The binder covers a surface on a YceI family protein from Bacteroidota where loops bearing hydrophobic side chains meet helical segments and strands, with charged residues among them. It is a 70-residue minibinder with three helices.

Target sequence: MMYKMKGILFGIMALLFQFSVAQSETPQVSFQVKKGFSTVKGTFEKVDYTIDLSSARPSAQGKAEIRSISTGNSRRDAHLQTENWFFAEKYPTVDVRSQRITKQSDGLYTGTFEIDIKGTKEVKEITFEVVEEAGKKVLKAEFELSLKTFHIGSGILKSLIGDTVKVKVALPF

Starting binder sequence: SNMSEAERKRKAMPKIKKLAEQLLRAREERRRRDGPESEGNPTEREEELLRQLLRLVYENGMEELLDDAM

The two are predicted to dock like this:
Amino acid sequence: MMYKMKGILFGIMALLFQFSVAQSETPQVSFQVKKGFSTVKGTFEKVDYTIDLSSARPSAQGKAEIRSISTGNSRRDAHLQTENWFFAEKYPTVDVRSQRITKQSDGLYTGTFEIDIKGTKEVKEITFEVVEEAGKKVLKAEFELSLKTFHIGSGILKSLIGDTVKVKVALPF
Amino acid sequence: SNMSEAERKRKAMPKIKKLAEQLLRAREERRRRDGPESEGNPTEREEELLRQLLRLVYENGMEELLDDAM
């Protein structure tokens, strides 16, 4: 009985630990946009990034692989790779690079970021926070992008798709 | 009369394109007039055009166009 009880407890603790570690150590880059009267939500499953906020010149940069987009619909995911949308064959990544980051208060920052999507660059001011989750620092930001600015979306029914994309980012570092 | 599925879709496509173009123009006119912050507040005309567009797509069994749009 004792060994059986210890095994069950160990299994439960291992499961809980695994969930915590996975969530706190997994980068999250998600977006949403209106489609007709509904909302399309998606994520980038493959991102590479470097965050250095402790140096005399703070910086953050990253790449999100366009082919890693997941919206819960495989036909839509494939369609988003085409020339009318992201054109992943020619523009395989969304690239983001900080130009200047200023600390506003503990855990709060404002920066100017160059965002390169489909060969178009936009400089955008983004406020982000750094919080501690499960012993790790996590950069969190929410901001909006315009599909029209980046020439994303064409074809017969592009008018169904809203222009404003809401982006949420959570990056452990 | 009984139209084939392909003929029904072929006859509907120009109407769908026209509605989609009208919707895009109405959105652009609203944005020009009211700014980009107005996206959350479509006009009555935009909503009606969207309803007509979606009705035509569903009535003709052309739901794949919605997936292809995004």

Every structure and every change in binding described here is a prediction, not a measurement. Each step makes one substitution in the reference, meaning the best design so far, and is judged against it.

## Step 1: M to L at position 70

The binder's C-terminal M70 lies against target V33, R76, L80, W85 and I161, and its backbone hydrogen bonds to K35. Introduced into the reference, leucine produces no net change in predicted binding.

L70 keeps most of these partners, trades V33 for V40 and adds a hydrogen bond from its backbone to R76. Either hydrophobic side chain seems to fill this site adequately. M70 stays.

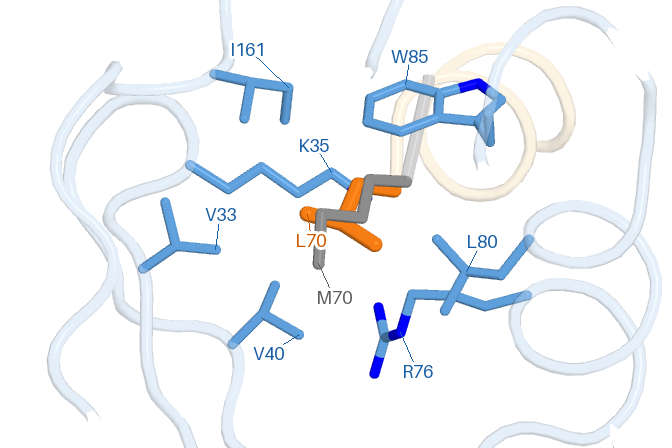
M to L at position 70, with the old side chain in gray, the new one in orange and target residues, including V33, V40, L80 and W85, in blue. The close-ups each come from a single predicted structure, whose polar contacts are dashed; only those that persist from model to model count as bonds in the text.

## Step 2: D to E at position 67

D67, in the binder's third helix, rests against target R75. With glutamate here, modelled target engagement is comparable to the reference.

E67 forms a salt bridge with R75, while binder L24 loses contact with target K158. The new ion pair may be worth little because water competes for both charges. D67 is retained.

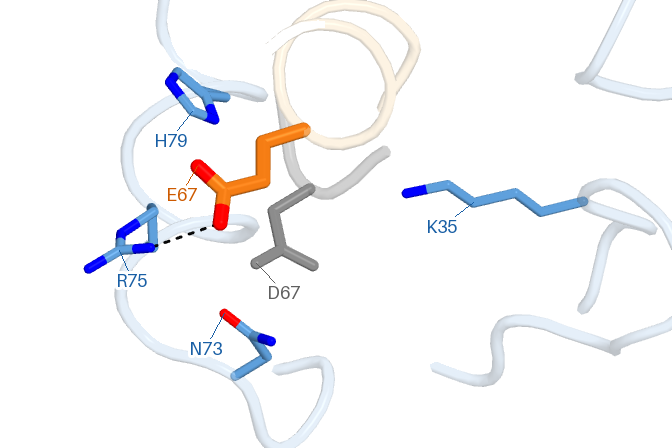
D to E at position 67, beside target K35, N73, R75 and H79.

## Step 3: A to F at position 69

The small A69, also in the binder's third helix, touches target L157. The predicted effect of phenylalanine on binding is unfavorable.

The variant cannot be placed reliably on the target, so its contacts are unknown. An aromatic ring may need more room than this position offers. The substitution is dropped.

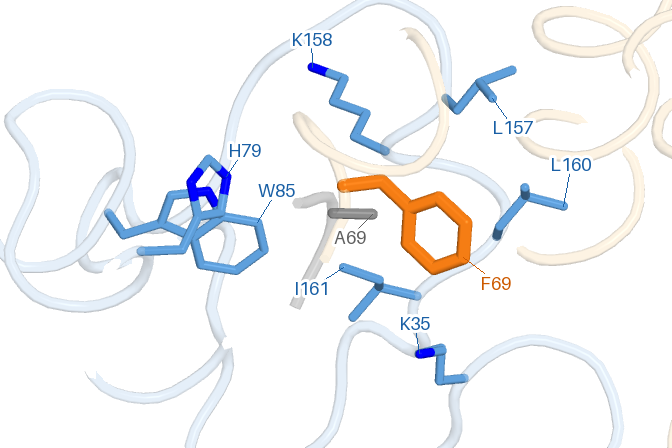
A to F at position 69, with target W85, L157, L160 and I161.

## Step 4: L to Y at position 54

From the binder's second helix, L54 contacts target F37 and L160. With tyrosine in its place, predicted binding goes up.

Y54 keeps L160 and meets G36 instead of F37, while binder L65 loses target L157. A flat ring plausibly sits well against a glycine, where the backbone is unusually accessible. This variant becomes the reference.

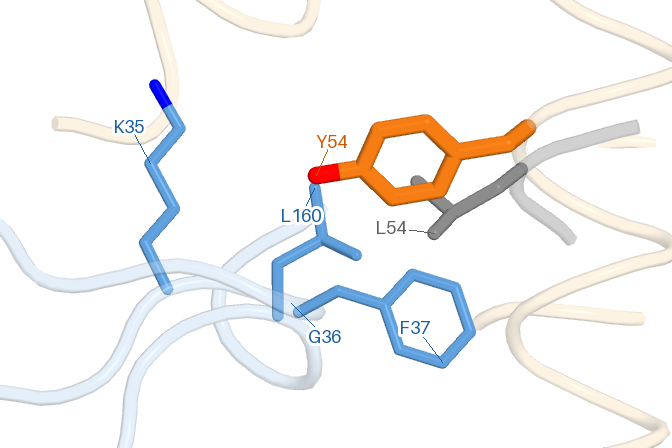
L to Y at position 54, near target K35, G36, F37 and L160.

## Step 5: A to V at position 69

Valine replaces binder A69, whose partner is target L157. The computed verdict is an equivalent binder.

V69 reaches target W85 and I161 as well as L157. Elsewhere, binder R27 settles against target S159, and binder M70 against target F31, yet the added contacts bring no clear benefit. Taken with step 3, this suggests room for a modest side chain but not a ring. A69 stays.

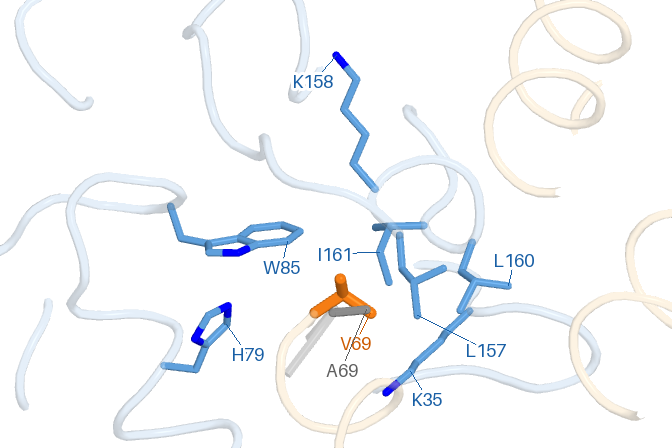
A to V at position 69, with target W85, L157 and I161.

## Step 6: E to L at position 39

E39, in a binder loop, lies along target G162, D163 and T164, hydrogen bonding to the backbone of the latter two and to the T164 side chain. Relative to the reference, leucine is predicted to make a poorer binder.

L39 only grazes T164. A salt bridge appears between binder E28 and target K148, among other shifts, but apparently does not compensate. The likely cost is the lost hydrogen bonds, which a hydrocarbon side chain cannot make. E39 is kept.

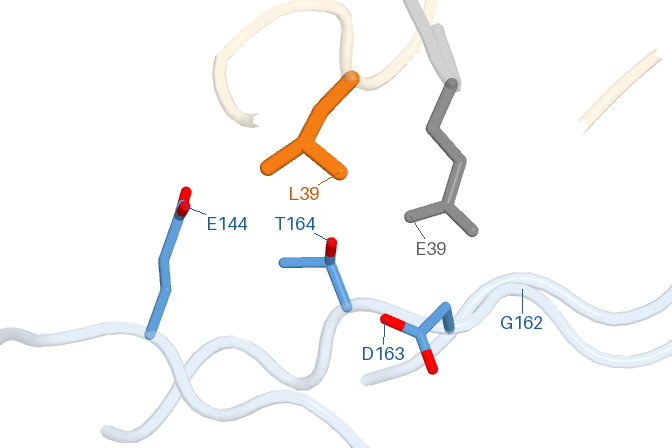
E to L at position 39, alongside target G162, D163 and T164.

## Step 7: L to W at position 53

L53, in the binder's second helix, sits against target L157 and L160. Placed in the reference, tryptophan produces a large loss in predicted binding.

No dependable model of the complex emerges. The bulky indole probably does not fit against the two target leucines, and the reference is unchanged.

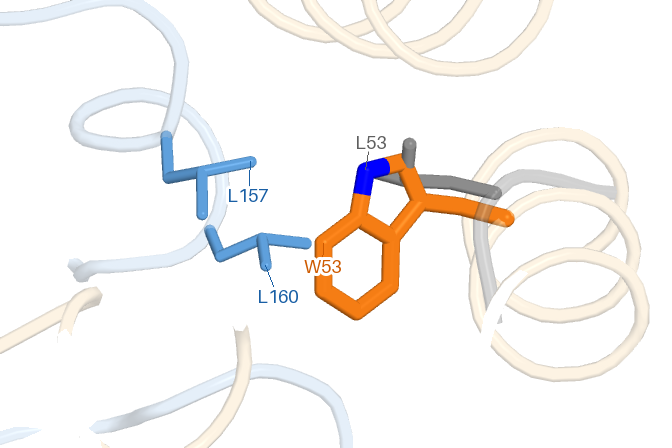
L to W at position 53, facing target L157 and L160.

## Step 8: R to W at position 27

R27 extends from the binder's first helix to hydrogen bond with the backbone of target S159 and I161. With tryptophan, computed target engagement is sharply reduced.

The bound arrangement is uncertain. Arginine can donate hydrogen bonds to several backbone carbonyls at once, which a rigid indole presumably cannot imitate. R27 stays.

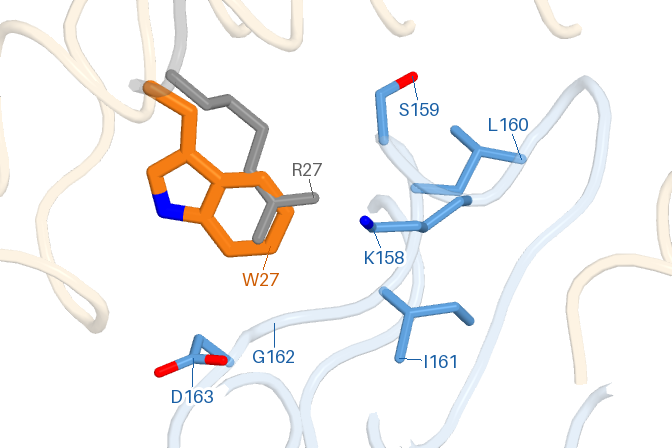
R to W at position 27, by the target stretch from K158 to D163.

## Step 9: M to S at position 70

Serine replaces binder M70, which nestles among target residues including V33, L80, W85 and I161. The expected effect on binding is unfavorable.

There is no trustworthy structure to inspect. Since leucine is tolerated here, serine is probably too small and polar for this largely hydrophobic site. Methionine is retained.

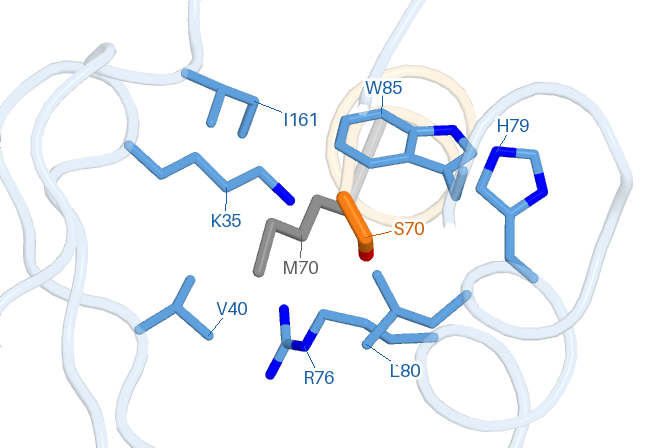
M to S at position 70, among target V40, R76, L80, W85 and I161.

## Step 10: R to Y at position 27

Tyrosine takes the place of binder R27, the hydrogen bond donor to the target backbone at S159 and I161. Predicted binding goes down steeply.

As with tryptophan, the binder's placement is unresolved. Both results suggest that this site depends on arginine's reach and guanidinium group, and that aromatic bulk is no substitute. The reference keeps R27.

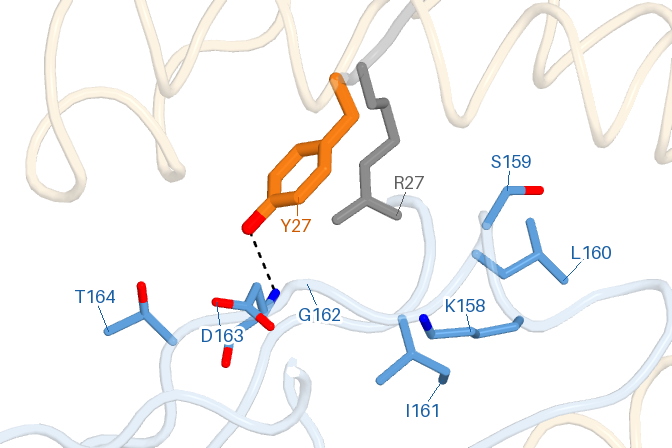
R to Y at position 27, near target S159, L160, I161 and G162.

## Step 11: L to M at position 50

L50, in the binder's second helix, touches target G36 and F37. For the methionine variant, the modelled verdict is an improved binder.

M50 holds both contacts and also reaches target L160. Binder L23, R27 and E47 gain packing against target L160, S159 and F37, respectively. The longer, unbranched side chain may bridge the two target segments and let its neighbors settle closer. M50 joins Y54 in the reference.

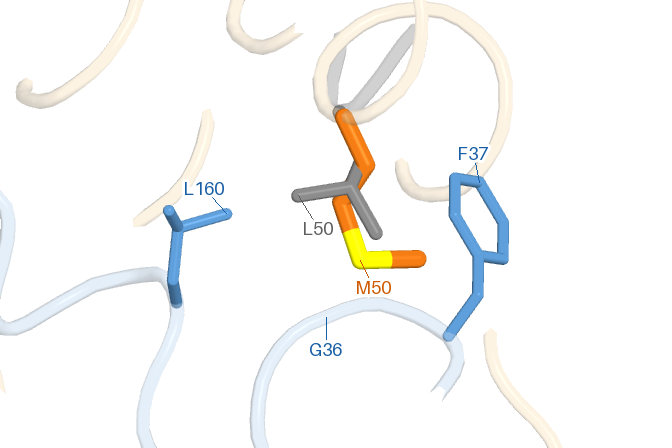
L to M at position 50, with target G36, F37 and L160.

## Step 12: L to F at position 53

Phenylalanine replaces binder L53 against target L157 and L160. Compared with the reference, this makes a far poorer binder in the prediction.

F53 touches the same two leucines, but contacts along the first helix shift: binder M13 loses target I156, binder A20 gains it, and R27 adds a hydrogen bond to the target backbone at K158. These changes alone do not explain so large a loss. Together with step 7, they hint that a ring here disturbs how the binder seats. The substitution is dropped.

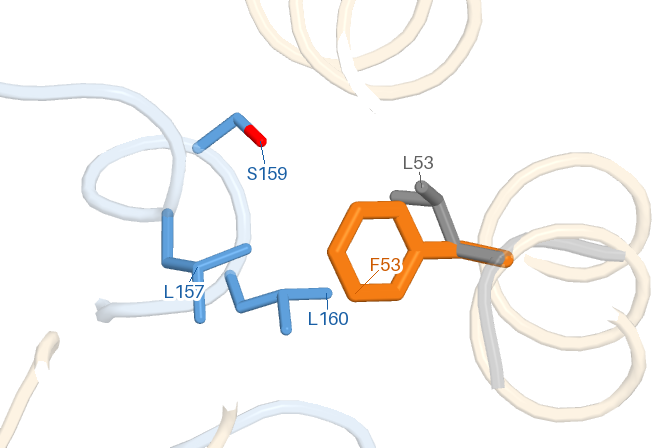
L to F at position 53, beside target L157, S159 and L160.

## Step 13: E to W at position 47

E47, in the binder's second helix, leans on target F37. Introducing tryptophan produces a loss in computed binding.

W47 also touches F37 and finds no further partner, so the contacts offer no explanation for the decline. E47 stays.

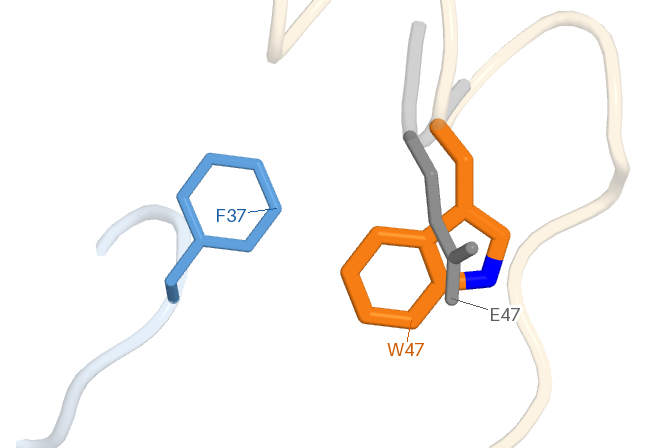
E to W at position 47, next to target F37.

## Step 14: D to N at position 68

D68, in the binder's third helix, forms a salt bridge with target R75 and meets H79 through packing and a hydrogen bond from its own backbone. With asparagine, predicted target engagement is comparable to the reference.

N68 loses the salt bridge, keeps both H79 interactions and adds a backbone hydrogen bond to target W85. Either the new bond compensates or, as step 2 also suggests, pairing with R75 matters little. D68 is retained.

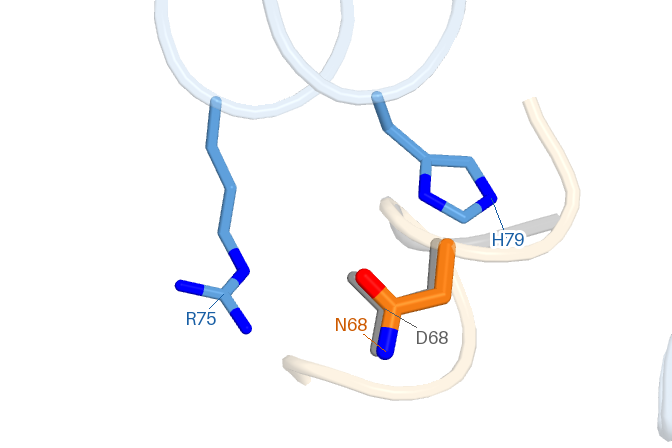
D to N at position 68, with target R75 and H79.

## Step 15: R to L at position 31

In the reference, R31 of the binder's first helix makes a salt bridge with target D163. The modelled effect of leucine on binding is unfavorable.

L31 has no consistent partner on the target. Binder E39 also loses its contact with target G162 and its hydrogen bonds to T164, so arginine may help position that loop as well as supplying a charge. R31 is kept.

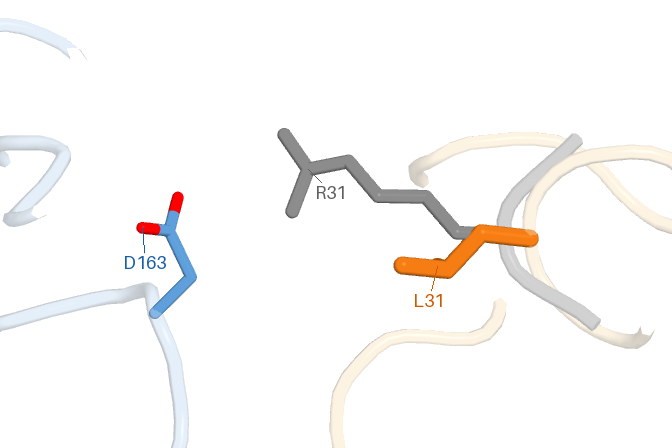
R to L at position 31, near target D163.

## Step 16: I to N at position 16

I16, in the binder's first helix, rests on target I156. With asparagine there, expected binding falls a long way.

N16 makes only glancing contact with I156. A polar amide is a poor match for that hydrophobic side chain, and asparagine's low helix propensity may add to the cost. I16 stays.

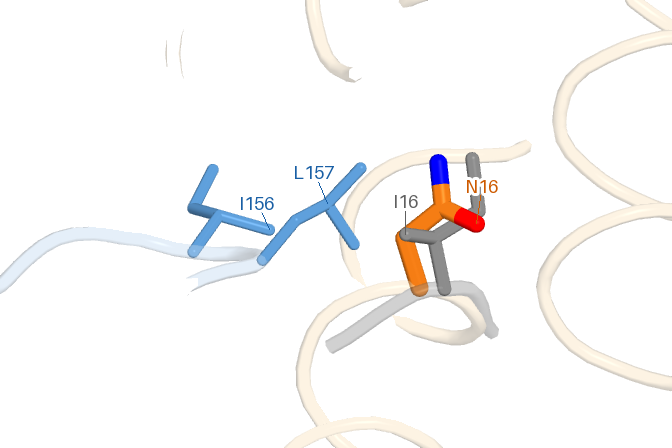
I to N at position 16, by target I156 and L157.

## Step 17: L to I at position 53

Binder L53, in contact with target L157 and L160, is exchanged for its isomer isoleucine. Relative to the reference, this is predicted to make a better binder.

I53 touches only L160, so added contact does not account for the gain. Given the large losses with tryptophan and phenylalanine, space here may be tight, and branching closer to the backbone may ease crowding. I53 is carried forward.

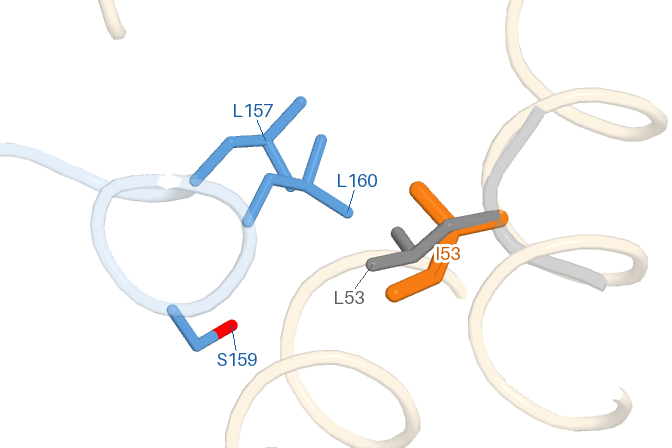
L to I at position 53, facing target L157, S159 and L160.

## The resulting design

The best design overall combines L to M at position 50, L to I at position 53 and L to Y at position 54, all in the second helix. Its predicted binding is far better than that of the starting design, and its interface is modelled with confidence.

Final binder sequence: SNMSEAERKRKAMPKIKKLAEQLLRAREERRRRDGPESEGNPTEREEELMRQIYRLVYENGMEELLDDAM

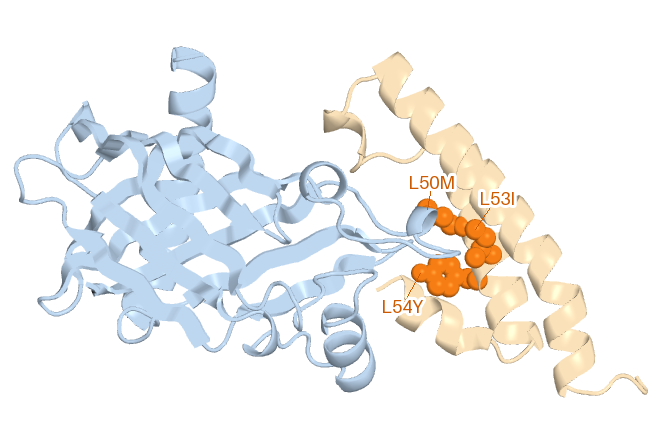
The whole final complex, with the target in pale blue, the binder in pale orange and the substituted side chains M50, I53 and Y54 as orange spheres.

## What this target wants from a binder

The predictions favor well-fitted, largely hydrophobic side chains over target G36, F37 and L160: a flexible methionine at binder position 50, a compact isoleucine at 53 and a tyrosine ring at 54. They also favor isoleucine at 16, near target I156, and methionine or leucine at 70, in the site lined by target L80, W85 and I161.

The polar interactions that appear to matter lie along target S159 to T164. Here the models favor arginine at binder position 27 and glutamate at 39, both hydrogen bonding to the target backbone. Arginine is also preferred to leucine at 31, although its salt bridge is absent from the final model. By contrast, gaining or losing a salt bridge to target R75 from binder position 67 or 68 makes little predicted difference.

The predictions argue most strongly against aromatic rings at binder positions 27 and 53 and against asparagine at 16. They also disfavor leucine at 39, tryptophan at 47, serine at 70 and phenylalanine at 69, where the smaller alanine and valine serve about equally well.